Biochemist: A phenylalanine in one of the target's helices meets both the framework and CDR3 of our starting nanobody. The target is twitching motility protein PilT from a Tissierellia bacterium, and numbering is sequential along each chain.

Target: MVKIIAGGKGSGKTKRMIRMANEVAVDPHGSLFFIDGGNRNIFELNRNIRFINTDEFKINTPDLLYGFLCGILAGDYDTEKVYIDGIDYVGNLDSQALEEFIQKLEKLSKDNSVEFFLCFTTDEEQLTPANKERLI

Starting nanobody: QVKLQESGGGLVQPGESLTLSCAVSVRLSSFVMLGWYRQAPGKQREMVASILRNGEGFYLDSVKGRFTVSRDNTKNTVKLQMNSLKPEDTAIYYCNAIGRSGGRLKAYWGQGTQVTVSS

The two are predicted to dock like this:
């Protein structure tokens, strides 16, 4: 299952996702990954959370990010949750391109029994109906 | 000690093909992902293609349909078939491997091979 945290700049969506991740990290049932385009949040995360900076790996397109996520999950059968802090570093996606990317994540989620949390800046009214149903 | 050695770079005309090869000093199954990056003069290094253990490949949009990444687990080699080469493909190409080290991901790099597509 893929869940979305959306809002404007400064709406607290990243802080909310960090809090959610840290709460799970107290007693996790599997591996936790936090994926970010920079290092600004690494010191706010529990040490049980595996932090990945996509800029370190120069991942700059949705297809390359998807392939990278596939590689991570293939290497770790026990992955429970993956938190993705923004997708701006893979380009400026319109609502259709975003939906296509999220459909790929849904398949990946089902195939690996992993829950994805995706947070990004947008107006909730600009989300597709399918993505509005993923809002938490 | 992981070592990556690229070969196959060179000077070619637009529309021609090259095959890059990367010899890896350990079994390819040691890595979660293998692939190729490139760096053109004055630009940041960018991922061009990646390949998973199952052989599934992923590509930068500008090379999709022209480039093919492959792996030979018996020979411990990763290849990049580069077709329909364009001047904008001119860059140093780096073999890359991503593996796990102590619960974190670690990238391993070759020294690079120059590809030049003349105008």

Structural biologist: That is the target's Phe57. All structures and binding outcomes here are computational predictions, not measured in any assay. Each variant is compared with the template, the best design so far.

Biochemist: Take p.Arg53Ser/p.Arg100Leu/p.Leu105Phe. Binder Arg53 grazes target Ala74 and Gly75, Arg100 pairs with target Asp76 near Arg50, and Leu105 rests on target Ile52 and Phe68.

Structural biologist: The calculation strongly disfavors it. Phe105 adds target Phe33, Phe57 and Ile72, but Ser53 and Leu100 hold no steady contact. The lost salt bridge may go uncompensated, though no edit is isolated.

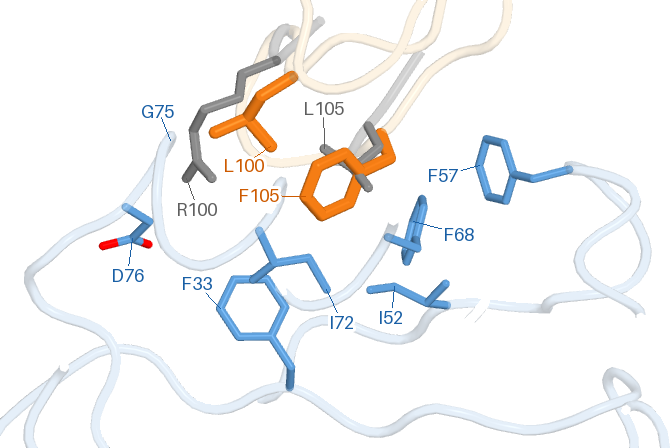
Edits p.Leu105Phe and p.Arg100Leu near target Phe33, Phe68 and Asp76, with old side chains gray, new ones orange and target residues blue. In every panel, a dashed line is a polar contact in that particular model; the discussion ignores those that don't recur across predictions.

Biochemist: And p.Arg100Phe alone, replacing that arginine near target Asp76 and Arg50?

Structural biologist: A predicted gain, and the new template. Phe100 lies against target Phe33 and Gly75, while binder Val32, Leu105 and Ala107 pick up contacts. Aromatic packing and relief from Arg50's like charge probably outweigh the salt bridge.

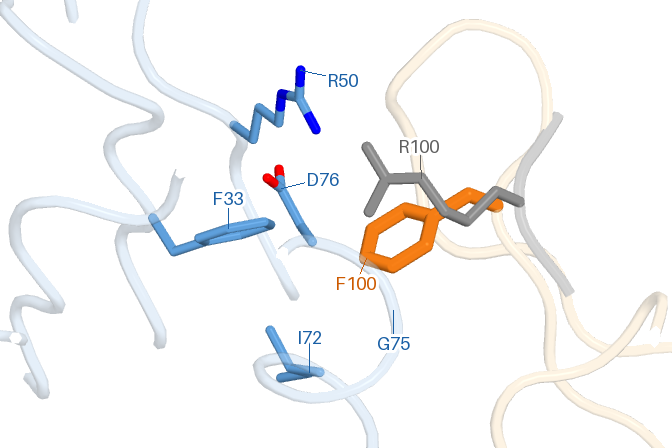
Edit p.Arg100Phe with target Phe33, Arg50 and Gly75.

Biochemist: What about p.Ser50Val/p.Tyr59Leu? Both CDR2 residues brush target Leu64, and Tyr59 also Asp63.

Structural biologist: It is a much poorer predicted binder. Val50 presses against Leu64 while Leu59 loses touch, changes too modest to explain so large a loss.

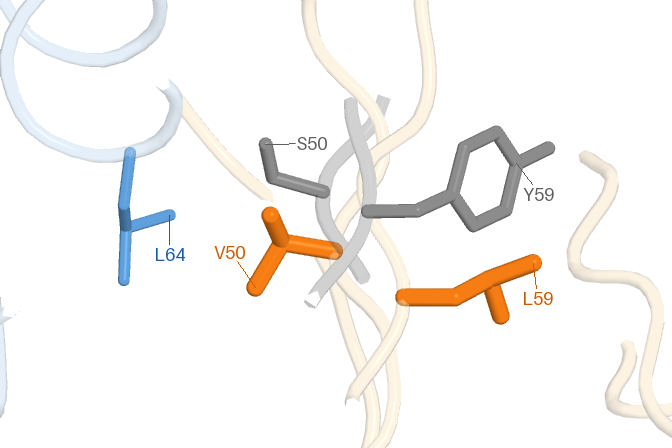
Edits p.Ser50Val and p.Tyr59Leu beside target Leu64.

Biochemist: Binder Phe58 covers target Tyr66 and Gly67. How does p.Phe58Leu fare?

Structural biologist: It is expected to reduce affinity sharply. Leu58 moves to target Asp63 and Leu64, the pose shifts, and binder Tyr37 and Leu52 lose their packing with Phe57 and Cys70. Glycine leaves a flat patch on a helix, which probably suits a ring.

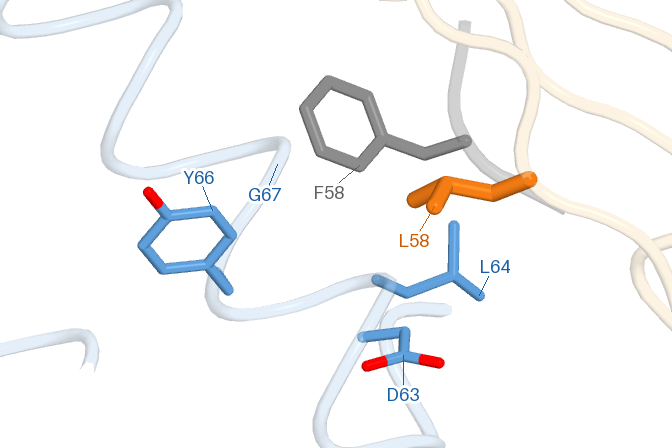
Edit p.Phe58Leu with target Leu64, Tyr66 and Gly67.

Biochemist: Consider p.Ser50His/p.Leu52Lys/p.Tyr59Trp. Binder Leu52 sits on target Cys70; the other two skim Leu64.

Structural biologist: A large predicted loss. His50 finds no steady partner, Lys52 and Trp59 make only glancing contact, and binder Lys64 loses its salt bridge to target Asp63. A charge may fit poorly by Cys70, but any of the three could be responsible.

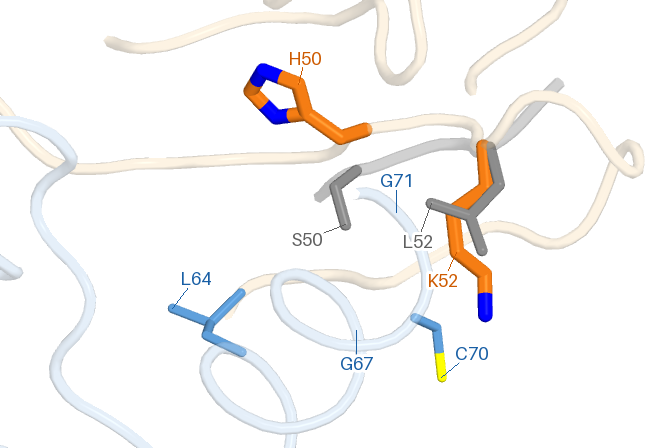
Edits p.Leu52Lys and p.Ser50His near target Leu64 and Cys70.

Biochemist: What of p.Phe58Ile/p.Gly103Leu, changing the ring over target Tyr66 and Gly67 and a CDR3 glycine just reaching target Arg50?

Structural biologist: This is heavily disfavored by the calculation. Leu103 makes a backbone hydrogen bond to Arg50, but Ile58 slides to target Asp63 and Leu64 and the pose shifts. The resemblance to Leu58 points to the missing ring.

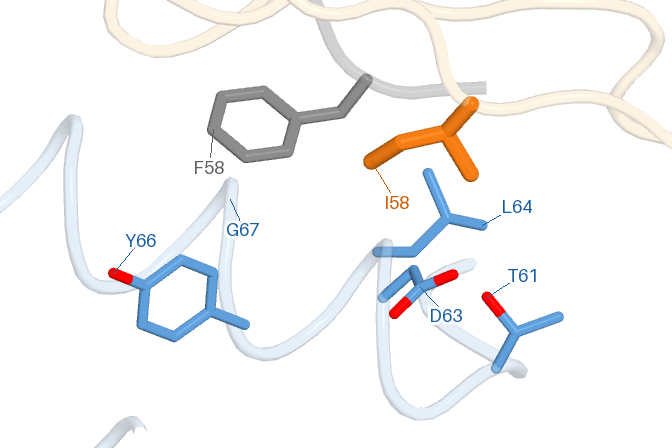
Edit p.Phe58Ile with target Asp63, Leu64 and Tyr66.

Biochemist: Then p.Phe58Trp/p.Leu105Phe? Besides that same ring, it replaces a leucine now touching target Ile52, Phe57, Phe68 and Ile72.

Structural biologist: Predicted affinity falls steeply, and the model cannot place the nanobody reliably. Either larger side chain might crowd the interface, but there are no trustworthy contacts to check.

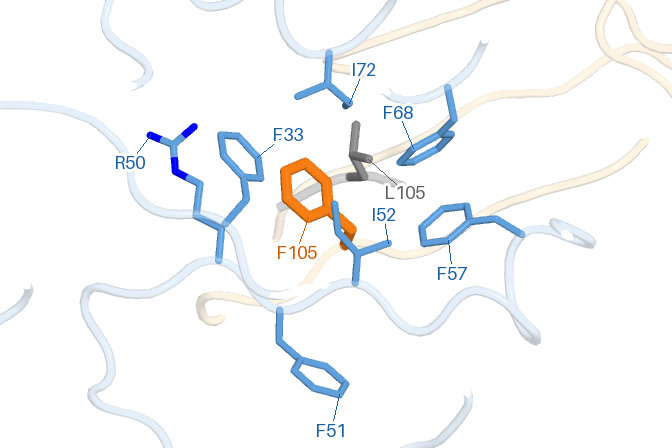
Edit p.Leu105Phe with target Ile52, Phe57 and Phe68.

Biochemist: How about p.Leu52Asn/p.Gly103Thr/p.Arg104Glu? Binder Leu52 contacts target Cys70, Gly103 grazes Arg50, and Arg104 grazes Ile42 and Phe51.

Structural biologist: It is a poorer predicted binder. Asn52 hydrogen-bonds to the target's Gly67 backbone and Thr103 meets Arg50, but Glu104 has no stable partner. The pose shifts, costing packing with target Phe57 and Tyr66, which the new contacts apparently cannot repay.

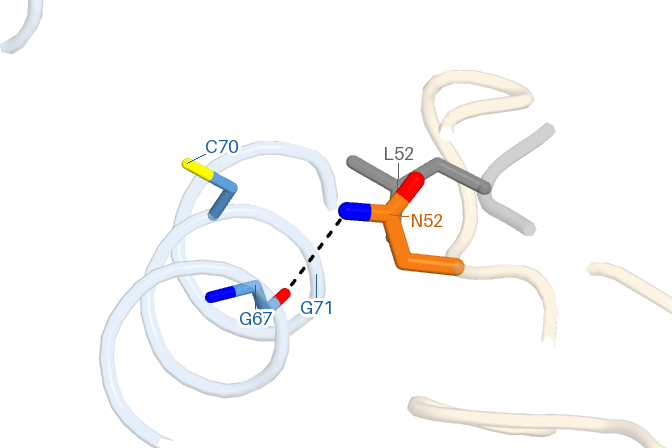
Edit p.Leu52Asn with target Gly67, Cys70 and Gly71.

Biochemist: And p.Phe100Glu, where the ring meets target Phe33 and Gly75?

Structural biologist: The predicted loss is large, with no dependable pose. Glutamate gives up aromatic packing and would bring negative charge near target Asp76, both plausible causes.

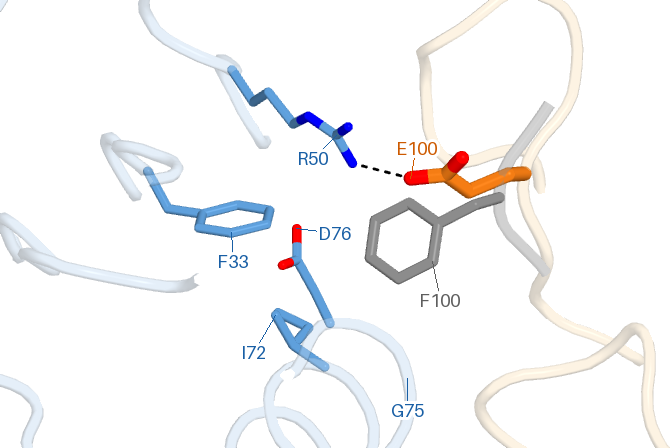
Edit p.Phe100Glu with target Phe33, Arg50 and Asp76.

Biochemist: Take p.Phe100Leu/p.Gly103Leu, changing that ring and the glycine by target Arg50.

Structural biologist: The calculation disfavors it by a wide margin. Leu103 leans on Arg50, but Leu100 loses target Phe33 and only skims Arg50, Gly75 and Asp76. Hydrophobicity alone seems insufficient at 100, though the edits are not separated.

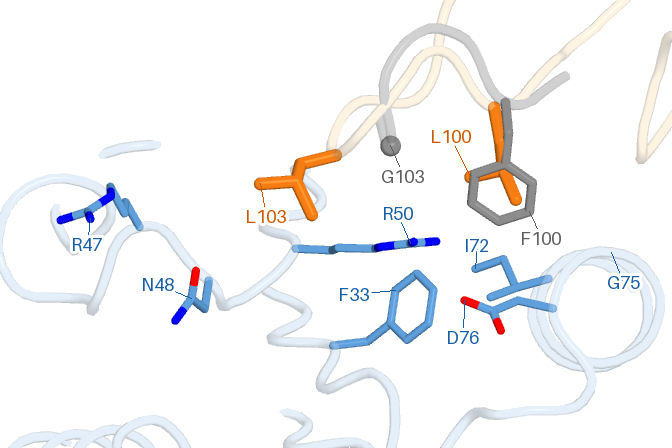
Edits p.Phe100Leu and p.Gly103Leu near target Phe33 and Arg50.

Biochemist: What about p.Arg53Leu/p.Phe100Leu/p.Ala107Val? Binder Arg53 brushes target Ala74 and Gly75, Phe100 meets Phe33 and Gly75, and Ala107 touches Phe57.

Structural biologist: That is expected to reduce affinity. Leu53 makes no lasting contact, and Val107 keeps Phe57. Leu100 reaches target Ile72 and Gly75 but again misses Phe33, possibly the shared weakness.

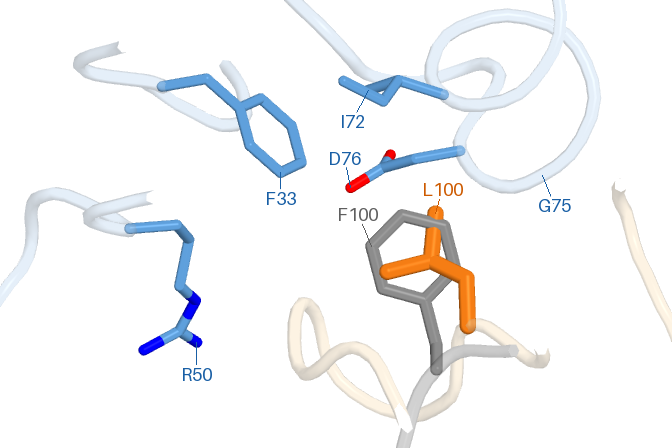
Edit p.Phe100Leu with target Phe33, Ile72 and Gly75.

Biochemist: And p.Phe58Tyr/p.Gly103Trp, at the ring on target Tyr66 and Gly67 and the glycine by Arg50?

Structural biologist: Predicted binding is about unchanged, so the template stays. Tyr58 keeps both partners and adds target Asp63, suggesting that a six-membered ring preserves the fit. Trp103 contacts target Asn48 and Arg50, with a backbone hydrogen bond to the latter, yet no net benefit appears.

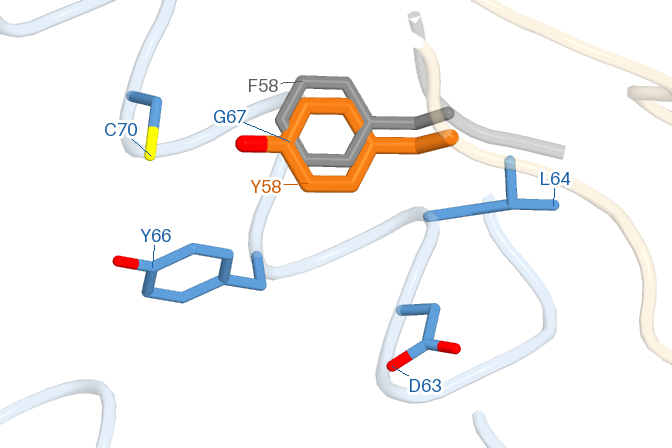
Edit p.Phe58Tyr with target Asp63, Tyr66 and Gly67.

Biochemist: Consider p.Arg53Glu/p.Tyr59Arg. Binder Arg53 lightly touches target Ala74 and Gly75, and Tyr59 does likewise with Asp63 and Leu64.

Structural biologist: A far poorer predicted binder, without a credible pose. Glu53 might be repelled by target Asp76, but that is conjecture.

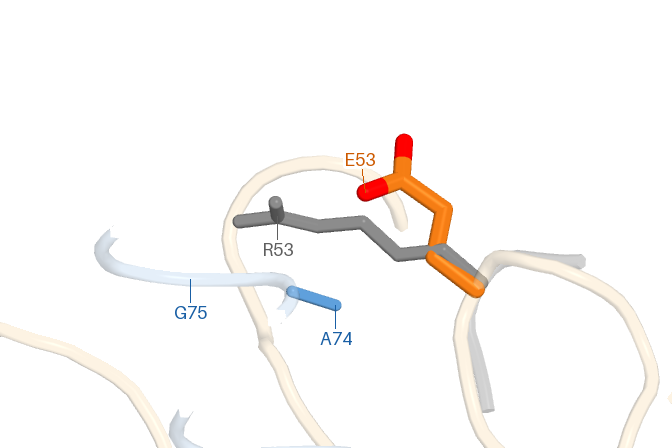
Edit p.Arg53Glu near target Ala74 and Gly75, with the variant laid onto the earlier design's pose.

Biochemist: How does p.Leu52Gly/p.Arg104Gly fare, removing side chains that lie on target Cys70 and skim Ile42 and Phe51?

Structural biologist: It brings a large predicted loss. Neither glycine holds a contact, and binder Val32 and Leu105 let go of target Gly71 and Ile72. Lost packing and more flexible loops may both contribute.

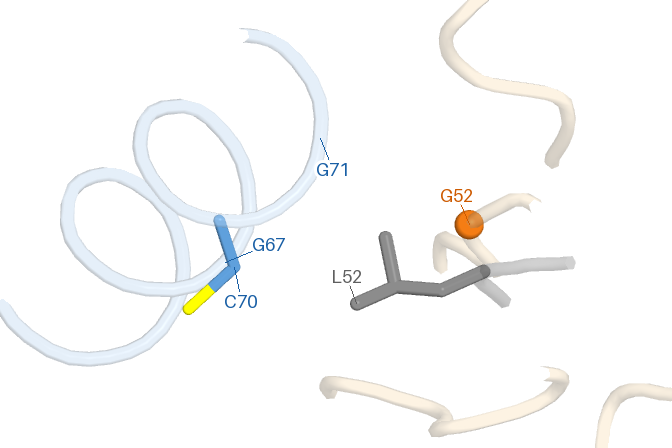
Edit p.Leu52Gly with target Gly67, Cys70 and Gly71.

Biochemist: What of p.Ile98Trp/p.Leu105Pro/p.Ala107Gln? All three CDR3 residues touch target Phe57, and Leu105 also Ile52, Phe68 and Ile72.

Structural biologist: The calculation favors it, and it becomes the template. Trp98 spans target Phe57, Phe68, Gly71 and Ile72, while Pro105 keeps Ile52 and Phe57. Gln107 retains Phe57 and hydrogen-bonds to the target's Glu56 backbone. Tryptophan seems to fill hydrophobic space that the smaller proline vacates, but the credit belongs to the set.

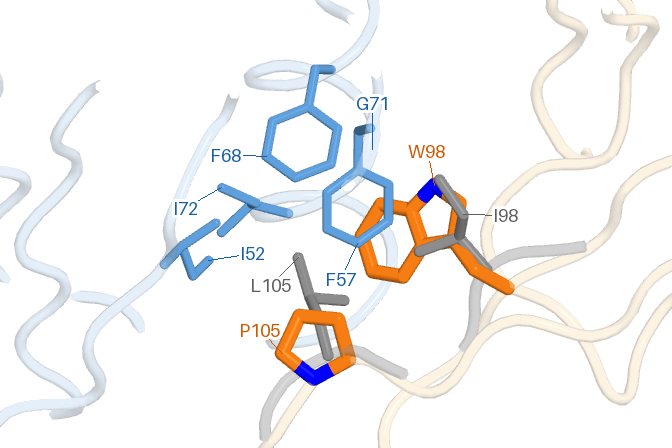
Edits p.Leu105Pro and p.Ile98Trp with target Phe57, Phe68 and Ile72.

Biochemist: And p.Leu52Thr/p.Gly103Lys, at the leucine on target Cys70 and the glycine grazing Arg50?

Structural biologist: This is expected to enhance affinity, so both edits enter the template. Thr52 contacts target Cys70 and Gly71. Lys103 lies along target Asn48 and Arg50 and forms a backbone-to-backbone hydrogen bond with Phe51. Threonine's compact fit and that bond may outweigh the like charge near Arg50, though neither edit is isolated.

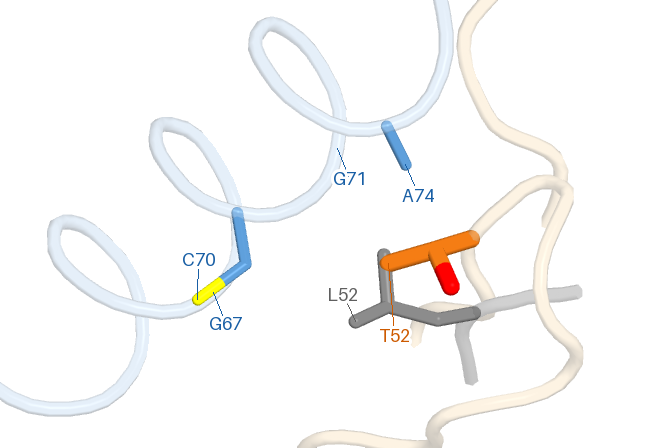
Edit p.Leu52Thr with target Gly67, Cys70 and Gly71.

Biochemist: Which design comes out best overall?

Structural biologist: That one, carrying p.Leu52Thr/p.Ile98Trp/p.Arg100Phe/p.Gly103Lys/p.Leu105Pro/p.Ala107Gln. It is a far better predicted binder than the start, with a confidently modelled interface.

Final nanobody: QVKLQESGGGLVQPGESLTLSCAVSVRLSSFVMLGWYRQAPGKQREMVASITRNGEGFYLDSVKGRFTVSRDNTKNTVKLQMNSLKPEDTAIYYCNAWGFSGKRPKQYWGQGTQVTVSS

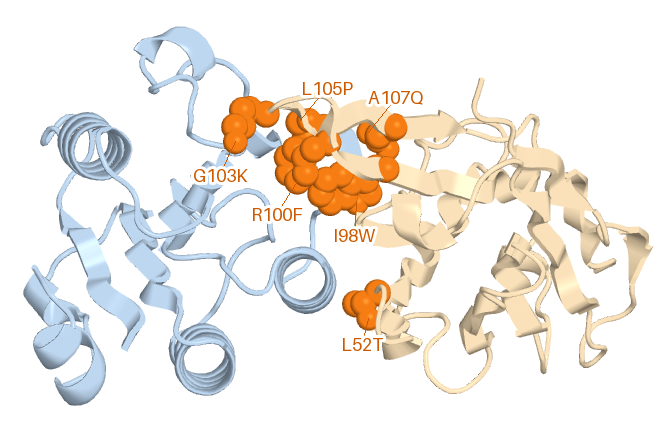
The whole final complex, target pale blue and binder pale orange, with side chains that differ from the start as orange spheres.

Biochemist: So what does this target want from a binder?

Structural biologist: The predictions favor aromatic rings on its hydrophobic face. The clearest cases are binder Phe100 against target Phe33, and Phe58, or probably tyrosine, over target Tyr66 and Gly67. Trp98, Pro105 and Gln107 are favored together around target Phe57, as is compact Thr52 by target Cys70 together with Lys103 along the strand at Arg50 and Phe51. In the framework, Tyr37 holds target Phe57 and Lys64 pairs with target Asp63.

The predictions argue against aliphatic residues at binder position 58 and leucine or glutamate at 100. Trp58, Phe105 and replacements at 50, 53, 59 or 104 appear only in disfavored combinations, so they merit caution without individual blame. Extra contacts that come with a shifted pose bring no predicted gain here.